Q: What surface does this nanobody cover on its target, the SSU rRNA (adenine(1518)-N(6)/adenine(1519)-N(6))-dimethyltransferase of Candidatus Karelsulcia muelleri?

A: It covers a mostly helical surface where lysines lie among isoleucines and aromatic side chains. All structures and outcomes here are computed predictions, and none has been measured.

Q: The target sequence is: MKYAKKLGQNFLIDNNIAKKIVNALYYKKNKKSLNVLEVGAGNGILTKYLLKSKLLLIELDTLYVNILRAKFPSLKERIINLDIIKFNPLHFNLTNFILLGNFPYSVSSQILFYLLKYKEFITECVGMFPKKVADRIVNKKKRKKNISVLTILIKTYFQTKYLFTVSNSVFSPQPKIKSSVIKITRKKNISINYIILKKIVKTAFSQRRKQIKNSLNKILFDNEFISNPIFNKRVEQLSIVDFTNISRKVIKFE

The starting nanobody is: EVQLVESGGGVVQPGRSLRLSCAASGFTYDYYLDHWVRQAPGKGLEWIGNIDDGGTTIYNPSLKSLVTISRDDSTNTLYLQMNSLRAEDTAIYYCARDGIRTDSDGNAHIEDSWGKGTLVTVSS

Folding the sequences together gives this model.
Amino acid sequence: MKYAKKLGQNFLIDNNIAKKIVNALYYKKNKKSLNVLEVGAGNGILTKYLLKSKLLLIELDTLYVNILRAKFPSLKERIINLDIIKFNPLHFNLTNFILLGNFPYSVSSQILFYLLKYKEFITECVGMFPKKVADRIVNKKKRKKNISVLTILIKTYFQTKYLFTVSNSVFSPQPKIKSSVIKITRKKNISINYIILKKIVKTAFSQRRKQIKNSLNKILFDNEFISNPIFNKRVEQLSIVDFTNISRKVIKFE
Amino acid sequence: EVQLVESGGGVVQPGRSLRLSCAASGFTYDYYLDHWVRQAPGKGLEWIGNIDDGGTTIYNPSLKSLVTISRDDSTNTLYLQMNSLRAEDTAIYYCARDGIRTDSDGNAHIEDSWGKGTLVTVSS
């Protein structure tokens, strides 16, 4: 991702909204025991309410890294100048942590991919997204246009919950669109193989106008299973449970 | 346009070692993660492990002592080294790559590519 595309951020300036976001974190009951990775800390409005946690900051913009180090001297070496997608939590022995941040359009898909890449280590994410992106991730109204490969994968491994919408007036500069805060919490006891599920979902979406029986015709399923009515549906008509059932029944990829 | 081609499968005696290769071409991903997956006869698909674009590996705990995943960036080739092979390691072995591609509008898309697999038969 080029720096120029990532540097057009709108910064939260309202302390009450900042407190509300931080208070949504599960760790509030157990502050000392949890690692928090804050992404895109900017001028540190969320950061100042996180200082009692085991905090790491990831900030791409060198200008804001310098501002943060001056503002929070006690965090000096815990403020990392890096693109989040390049951050390997294993280098810091982070095997159980919370992700938090403000995620504009330019980084939203990277954050979701990061959650999937490190789903074994990230217990929850509280993020502020553009409202349309948050609506696609949560998809509370179950709209077909909001169903995508990435959102199905996220919702397989994580519970998604809409928390609140944030007025554009609490940002500087003021964006033209509203933002929403959502919570993404890792589900327990998910045994579905990620890469196999992704293959199924991606294949189905590549031919989204076709019925599943036609879009998945290169994948071998047991004959009894392919007579299931689910195979007469199109990809947008399938639930998460439908996809996980299909992924468990794969015999062979052709 | 991403293509993955596995090679190196065949018949091998128990106790021997084998290295599988996965040649990758046509890549435009910004970030990616490579996987090895296998399917033994009559069994479901089993994830072996992965390696990210920085070389960090994660393995299926049940296979961790038996396998090593590596990558040669100069040839864009993914490897699976298997040691002390057993009859239960007989399977079709697949490589897969998932990643993010940013389009001309700046939108990121999650992508994947799979090879067609290579058969490894472990028998006396």

Numbering is sequential along each chain, with no antibody scheme. How does the first round go, with serine in place of the binder's Ala108 in CDR3?

A: It ranks higher and becomes the baseline, the design on which further changes build. Alanine only grazes the target's Ser109, while serine lightly meets its Ser106, Ser109 and Gln110. A small hydroxyl group probably suits this polar patch.

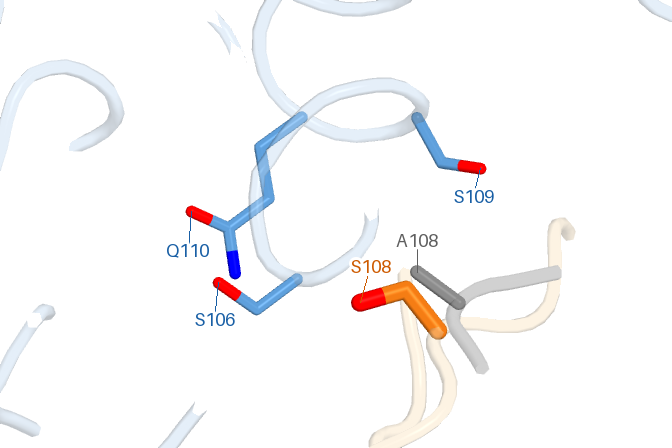
Serine in place of Ala108, with the old side chain gray, the new one orange, and target Ser106, Ser109 and Gln110 blue. These views use one predicted model apiece and draw its polar contacts as dashes; only those that persist from model to model count as bonds in the text.

Q: What about phenylalanine in place of Tyr29 in CDR1, with lysine in place of Ile58 in CDR2?

A: The pair scores above the baseline, and both are kept. Position 29 has no lasting target contact either way. Ile58 brushes target Lys117 and Phe121, whereas lysine forms a salt bridge with target Glu120. That charge pairing is a plausible reason, though contacts shift elsewhere too and neither change is tested alone.

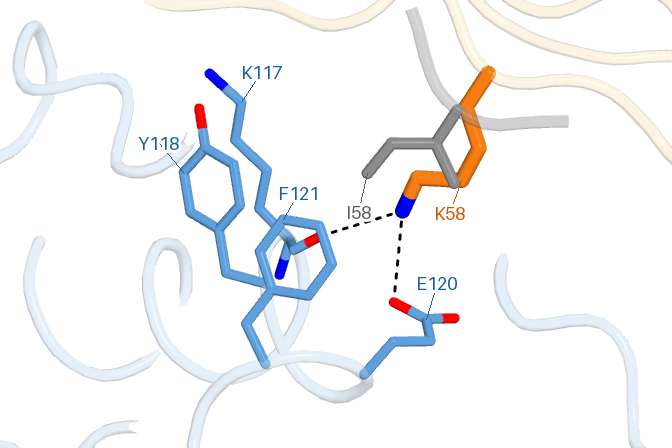
Lysine in place of Ile58, with target Lys117, Tyr118, Glu120 and Phe121.

Q: And aspartate in place of Leu33 in CDR1?

A: It ranks about the same, so the baseline stays. Leucine rests against target Phe113 and Lys117, and aspartate trades that for a salt bridge with Lys117. The binder's Tyr31 also gains target Phe113 but loses target Asp83 and Lys86. The gains and losses may cancel.

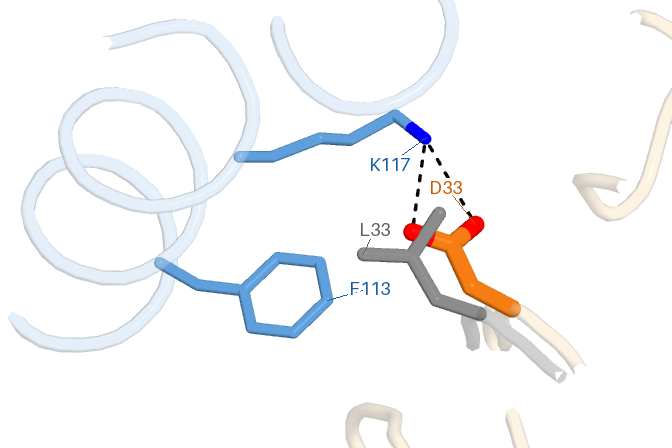
Aspartate in place of Leu33, beside target Phe113 and Lys117.

Q: Suppose aspartate in place of Leu33 comes with two CDR3 changes, glycine in place of Ile100 and alanine in place of Ser108?

A: That scores far below the baseline. Asp33 again pairs with target Lys117, and Ala108 lies against target Ser109 and Phe113, but glycine loses isoleucine's contacts with target Gln110 and Phe113. Removing that hydrophobic bulk and loosening the loop may be costly, although the loss of serine could contribute.

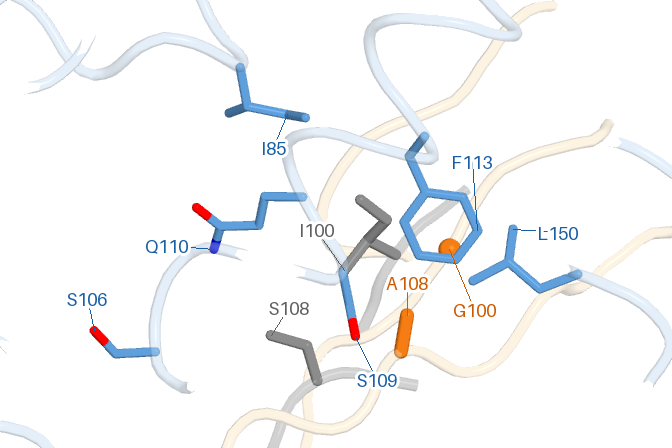
Alanine in place of Ser108 and glycine in place of Ile100, near target Ser109, Gln110 and Phe113.

Q: How does threonine in place of Asp112 in CDR3 fare?

A: It ranks lower. Aspartate lies against target Lys198 and Lys202, forming a salt bridge with the latter. Threonine hydrogen-bonds to Lys198 but gives up Lys202, and the backbone of the binder's Glu111 loses its bond to Lys198. Removing a negative charge between two lysines may explain the drop.

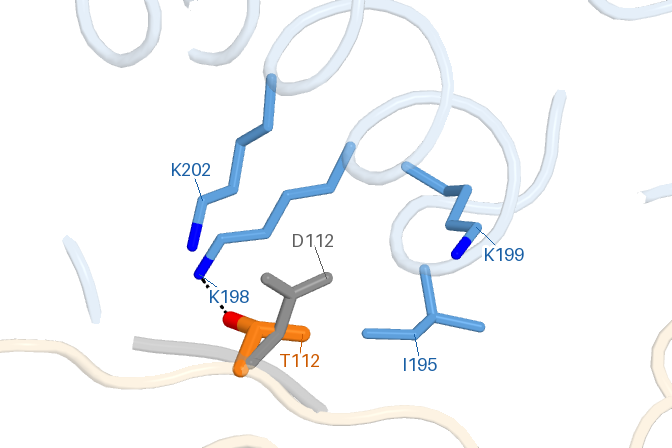
Threonine in place of Asp112, with target Ile195, Lys198, Lys199 and Lys202.

Q: What if phenylalanine in place of Tyr31 in CDR1 joins threonine in place of Asp112?

A: This round ranks far lower than the baseline. Tyrosine hydrogen-bonds to target Asp83 and touches target Ile85 and Lys86. Lacking the hydroxyl, phenylalanine loses that bond and sits against target Ile85, Phe113 and Lys117. Thr112 behaves as before, so phenylalanine appears to add a cost in this setting.

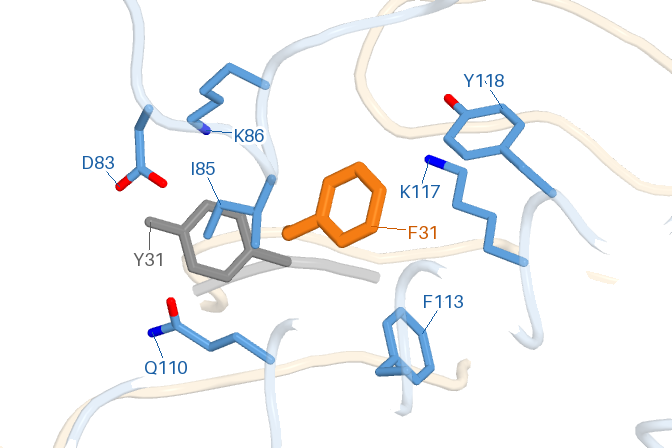
Phenylalanine in place of Tyr31, among target Asp83, Ile85, Lys86, Phe113 and Lys117.

Q: What comes of lysine in place of Tyr31, tryptophan in place of His35 in CDR1, and histidine in place of Lys58?

A: The design scores far below the baseline. It cannot be placed reliably on the target, so its contacts are unknown. In the baseline, Tyr31 meets target Asp83, Ile85 and Lys86, His35 touches target Ile195, and Lys58 pairs with target Glu120. Altered charge or added bulk could disturb these, but no single change can be blamed.

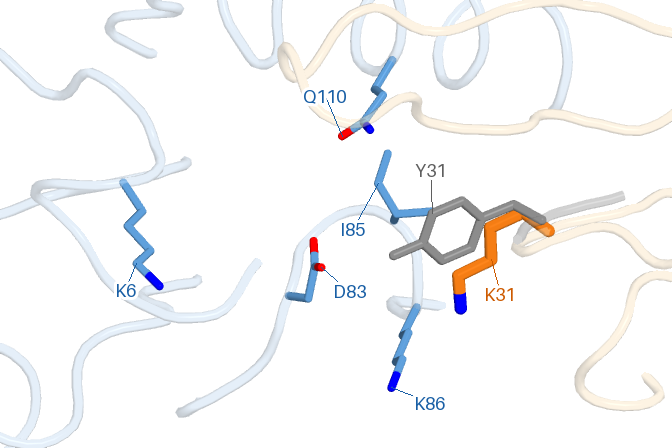
Lysine in place of Tyr31, with target Asp83, Ile85 and Lys86.

Q: And valine in place of Leu33, valine in place of Ile100 and asparagine in place of Asp112?

A: Together they rank far lower, with no dependable binding arrangement to inspect. The valines shorten two side chains that touch target Phe113, and asparagine removes the charge facing target Lys202. Several conservative changes may add up to a large loss.

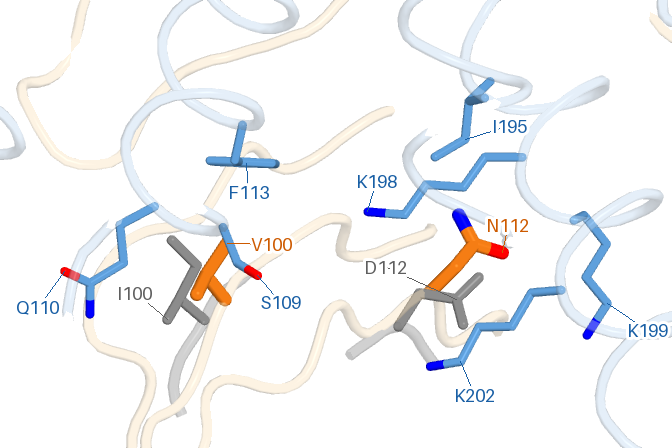
Asparagine in place of Asp112 and valine in place of Ile100, with target Gln110, Phe113, Lys198 and Lys202.

Q: What does asparagine in place of Asp52 in CDR2 do?

A: It scores far below the baseline. Asparagine still touches target Lys117 and adds a hydrogen bond to target Tyr118, but aspartate's salt bridge to Lys117 is gone. The two side chains are similar in size, so charge at this position seems important, even though the binder's Asp53 picks up a bridge to that lysine.

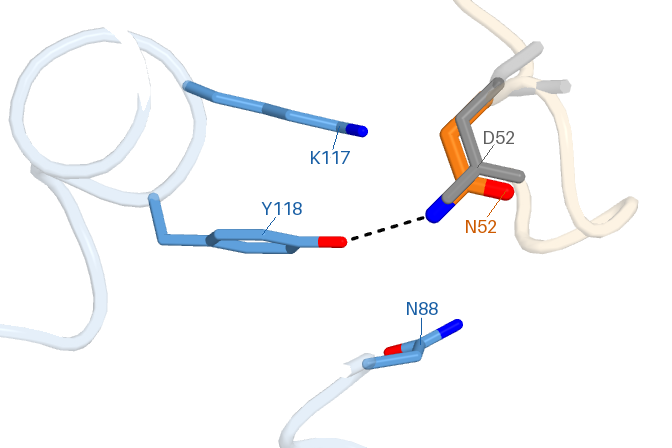
Asparagine in place of Asp52, beside target Asn88, Lys117 and Tyr118.

Q: And next door, tryptophan in place of Asp53?

A: That ranks lower. A salt bridge with target Lys86 gives way to nonpolar contact with target Ile85 and Phe113. The large ring apparently does not repay the lost charge pair.

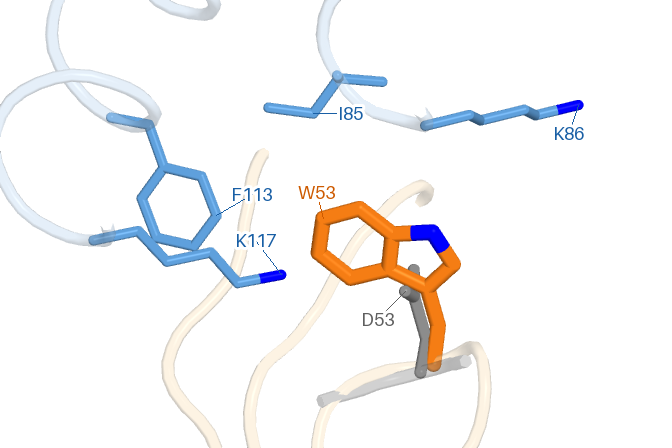
Tryptophan in place of Asp53, with target Ile85, Lys86 and Phe113.

Q: What happens with phenylalanine in place of Tyr31, aspartate in place of Leu33 and threonine in place of Asp112 together?

A: The combination ranks higher, and all three enter the baseline. Phe31 gives up target Asp83 and settles against target Ile85, Phe113 and Lys117. Asp33 forms a salt bridge with that lysine, and Thr112 trades target Lys202 for a hydrogen bond to target Lys198. The binder's Thr102 now reaches target Lys2, and Ser108 hydrogen-bonds to target Gln110.

Only Asp33 separates this design from the pair that ranks far lower, yet alone it makes little difference. Perhaps replacing leucine lets Phe31 fit better against the same target residues, though the contacts do not establish that. The value of a change can depend on its neighbours.

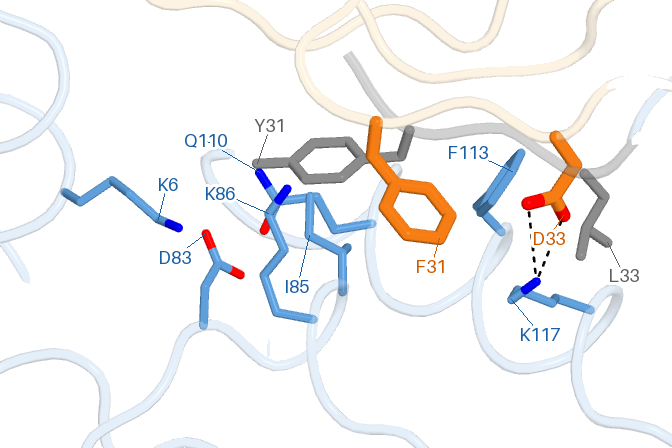
Phenylalanine in place of Tyr31 and aspartate in place of Leu33, with target Ile85, Phe113 and Lys117.

Q: How about tyrosine in place of His35?

A: It scores below the new baseline. Both rings touch target Ile195, but despite some gains elsewhere, the binder's Asp53 loses its bridge to target Lys86, and Thr102 loses target Lys2. The larger ring may nudge the interface out of position.

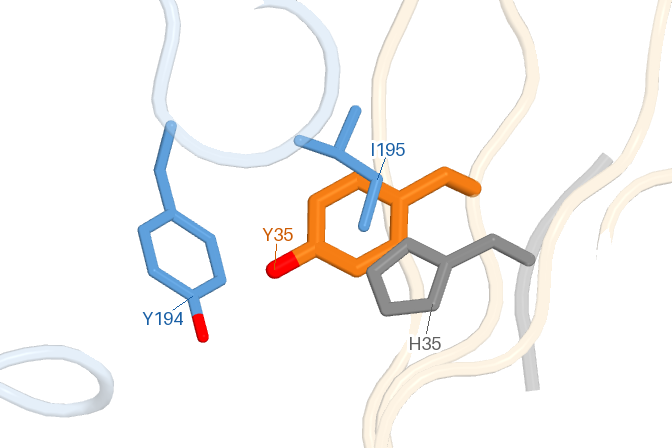
Tyrosine in place of His35, beside target Tyr194 and Ile195.

Q: And glutamine in place of Gly106 in CDR3?

A: The ranking is essentially unchanged, and glycine stays. Glycine skims target Lys5, while glutamine skims target Lys2 and Lys6. Such light contacts probably contribute little.

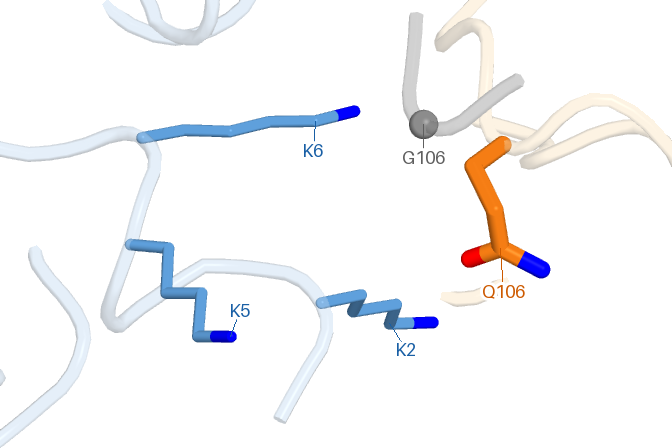
Glutamine in place of Gly106, near target Lys2, Lys5 and Lys6.

Q: What of isoleucine in place of Phe31, with glutamate in place of Thr102 in CDR3?

A: This round scores about level with the baseline, and neither is kept. Isoleucine retains target Ile85 and Lys117 but loses Phe113. Where threonine touches target Lys2, glutamate forms salt bridges with target Lys2 and Lys6, but also approaches the target's negative Asp83. Repulsion and lost ring contact may offset the new bridges.

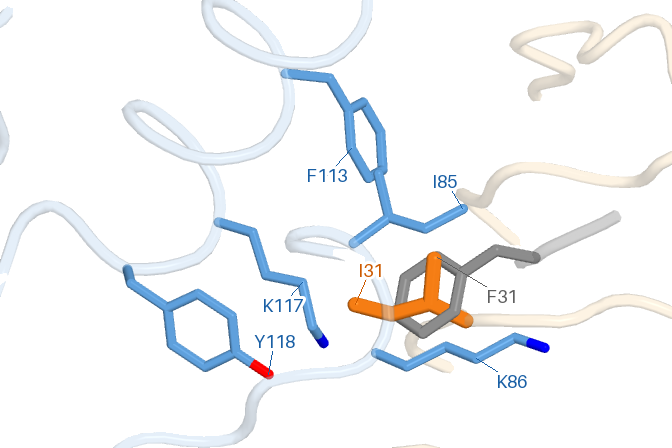
Isoleucine in place of Phe31, with target Ile85, Phe113 and Lys117.

Q: How do lysine in place of Ala96 and arginine in place of Asp105, both in CDR3, fare?

A: They rank far lower, and the binder's placement becomes uncertain. In the baseline, Ala96 just reaches target Ile195, and the backbone of Asp105 hydrogen-bonds to target Lys5. Two long, positive side chains could bring crowding or repulsion on this lysine-rich surface.

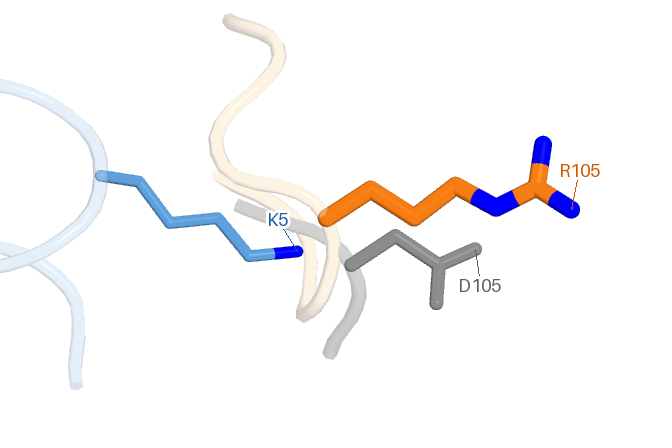
Arginine in place of Asp105 near target Lys5, with the variant laid onto the baseline's pose.

Q: What about glutamate in place of Asp53 and phenylalanine in place of Ile100?

A: The pair scores below the baseline. Glutamate keeps the charge but loses the bridge to target Lys86, while phenylalanine keeps target Gln110 but loses target Phe113. Length and shape seem to matter as well as chemical class, though the two effects cannot be separated.

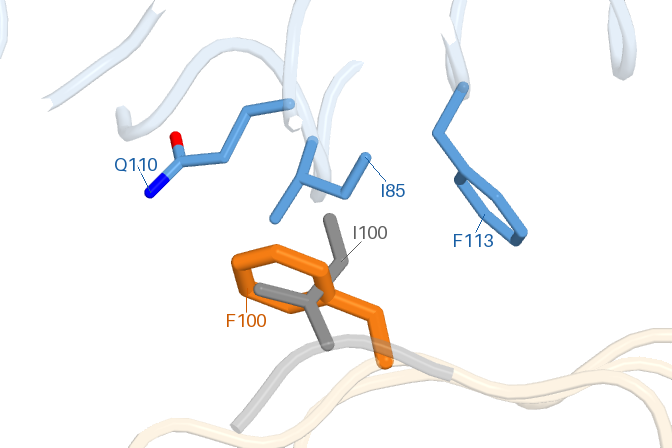
Phenylalanine in place of Ile100, with target Ile85, Gln110 and Phe113.

Q: And isoleucine in place of Lys58, with alanine in place of Ser108?

A: Restoring these starting residues ranks far lower and leaves no trustworthy model of the complex. Alanine cannot make serine's side-chain hydrogen bonds, so losing the bond to target Gln110 may matter. Lys58 only brushes target Glu120 in this baseline, so the contacts do not fully explain the size of the drop.

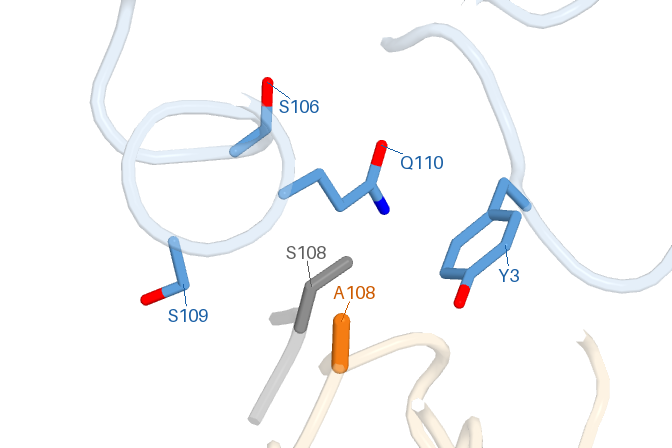
Alanine in place of Ser108, with target Ser106, Ser109 and Gln110.

Q: Which design ranks highest overall?

A: The one carrying Phe29, Phe31, Asp33, Lys58, Ser108 and Thr112 scores far above the start and has a confidently predicted interface. Its sequence is: EVQLVESGGGVVQPGRSLRLSCAASGFTFDFYDDHWVRQAPGKGLEWIGNIDDGGTTKYNPSLKSLVTISRDDSTNTLYLQMNSLRAEDTAIYYCARDGIRTDSDGNSHIETSWGKGTLVTVSS

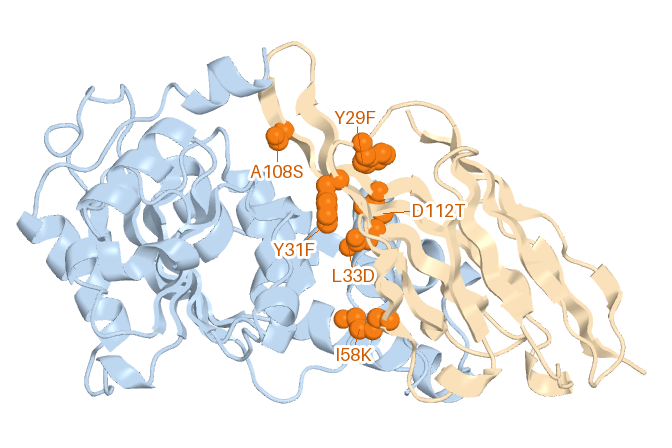
The whole final complex, with the target pale blue, the binder pale orange and side chains that differ from the start as orange spheres.

Q: What does this target want from a binder?

A: The predictions favor short acidic side chains facing its lysines: binder Asp52 and Asp33 at target Lys117, and binder Asp53 at target Lys86. They also favor fitted hydrophobic contact around target Phe113, from binder Phe31, Ile100 and Ile110, and a small hydroxyl at binder position 108 near target Gln110. The binder's Phe31, Asp33 and Thr112 are favored as a set, and Lys58 arrives together with Phe29.

Other modelled contacts go untested. Binder Asp98 bridges to target Lys198, while the framework's Val37, Leu45 and Trp114 cover the patch around target Ile195 and Ile196.

The predictions argue against neutralizing binder Asp52, or putting tyrosine at position 35 or tryptophan at 53. Less certainly, because those changes come in groups, they disfavor reshaping Ile100 and adding positive charge to CDR3.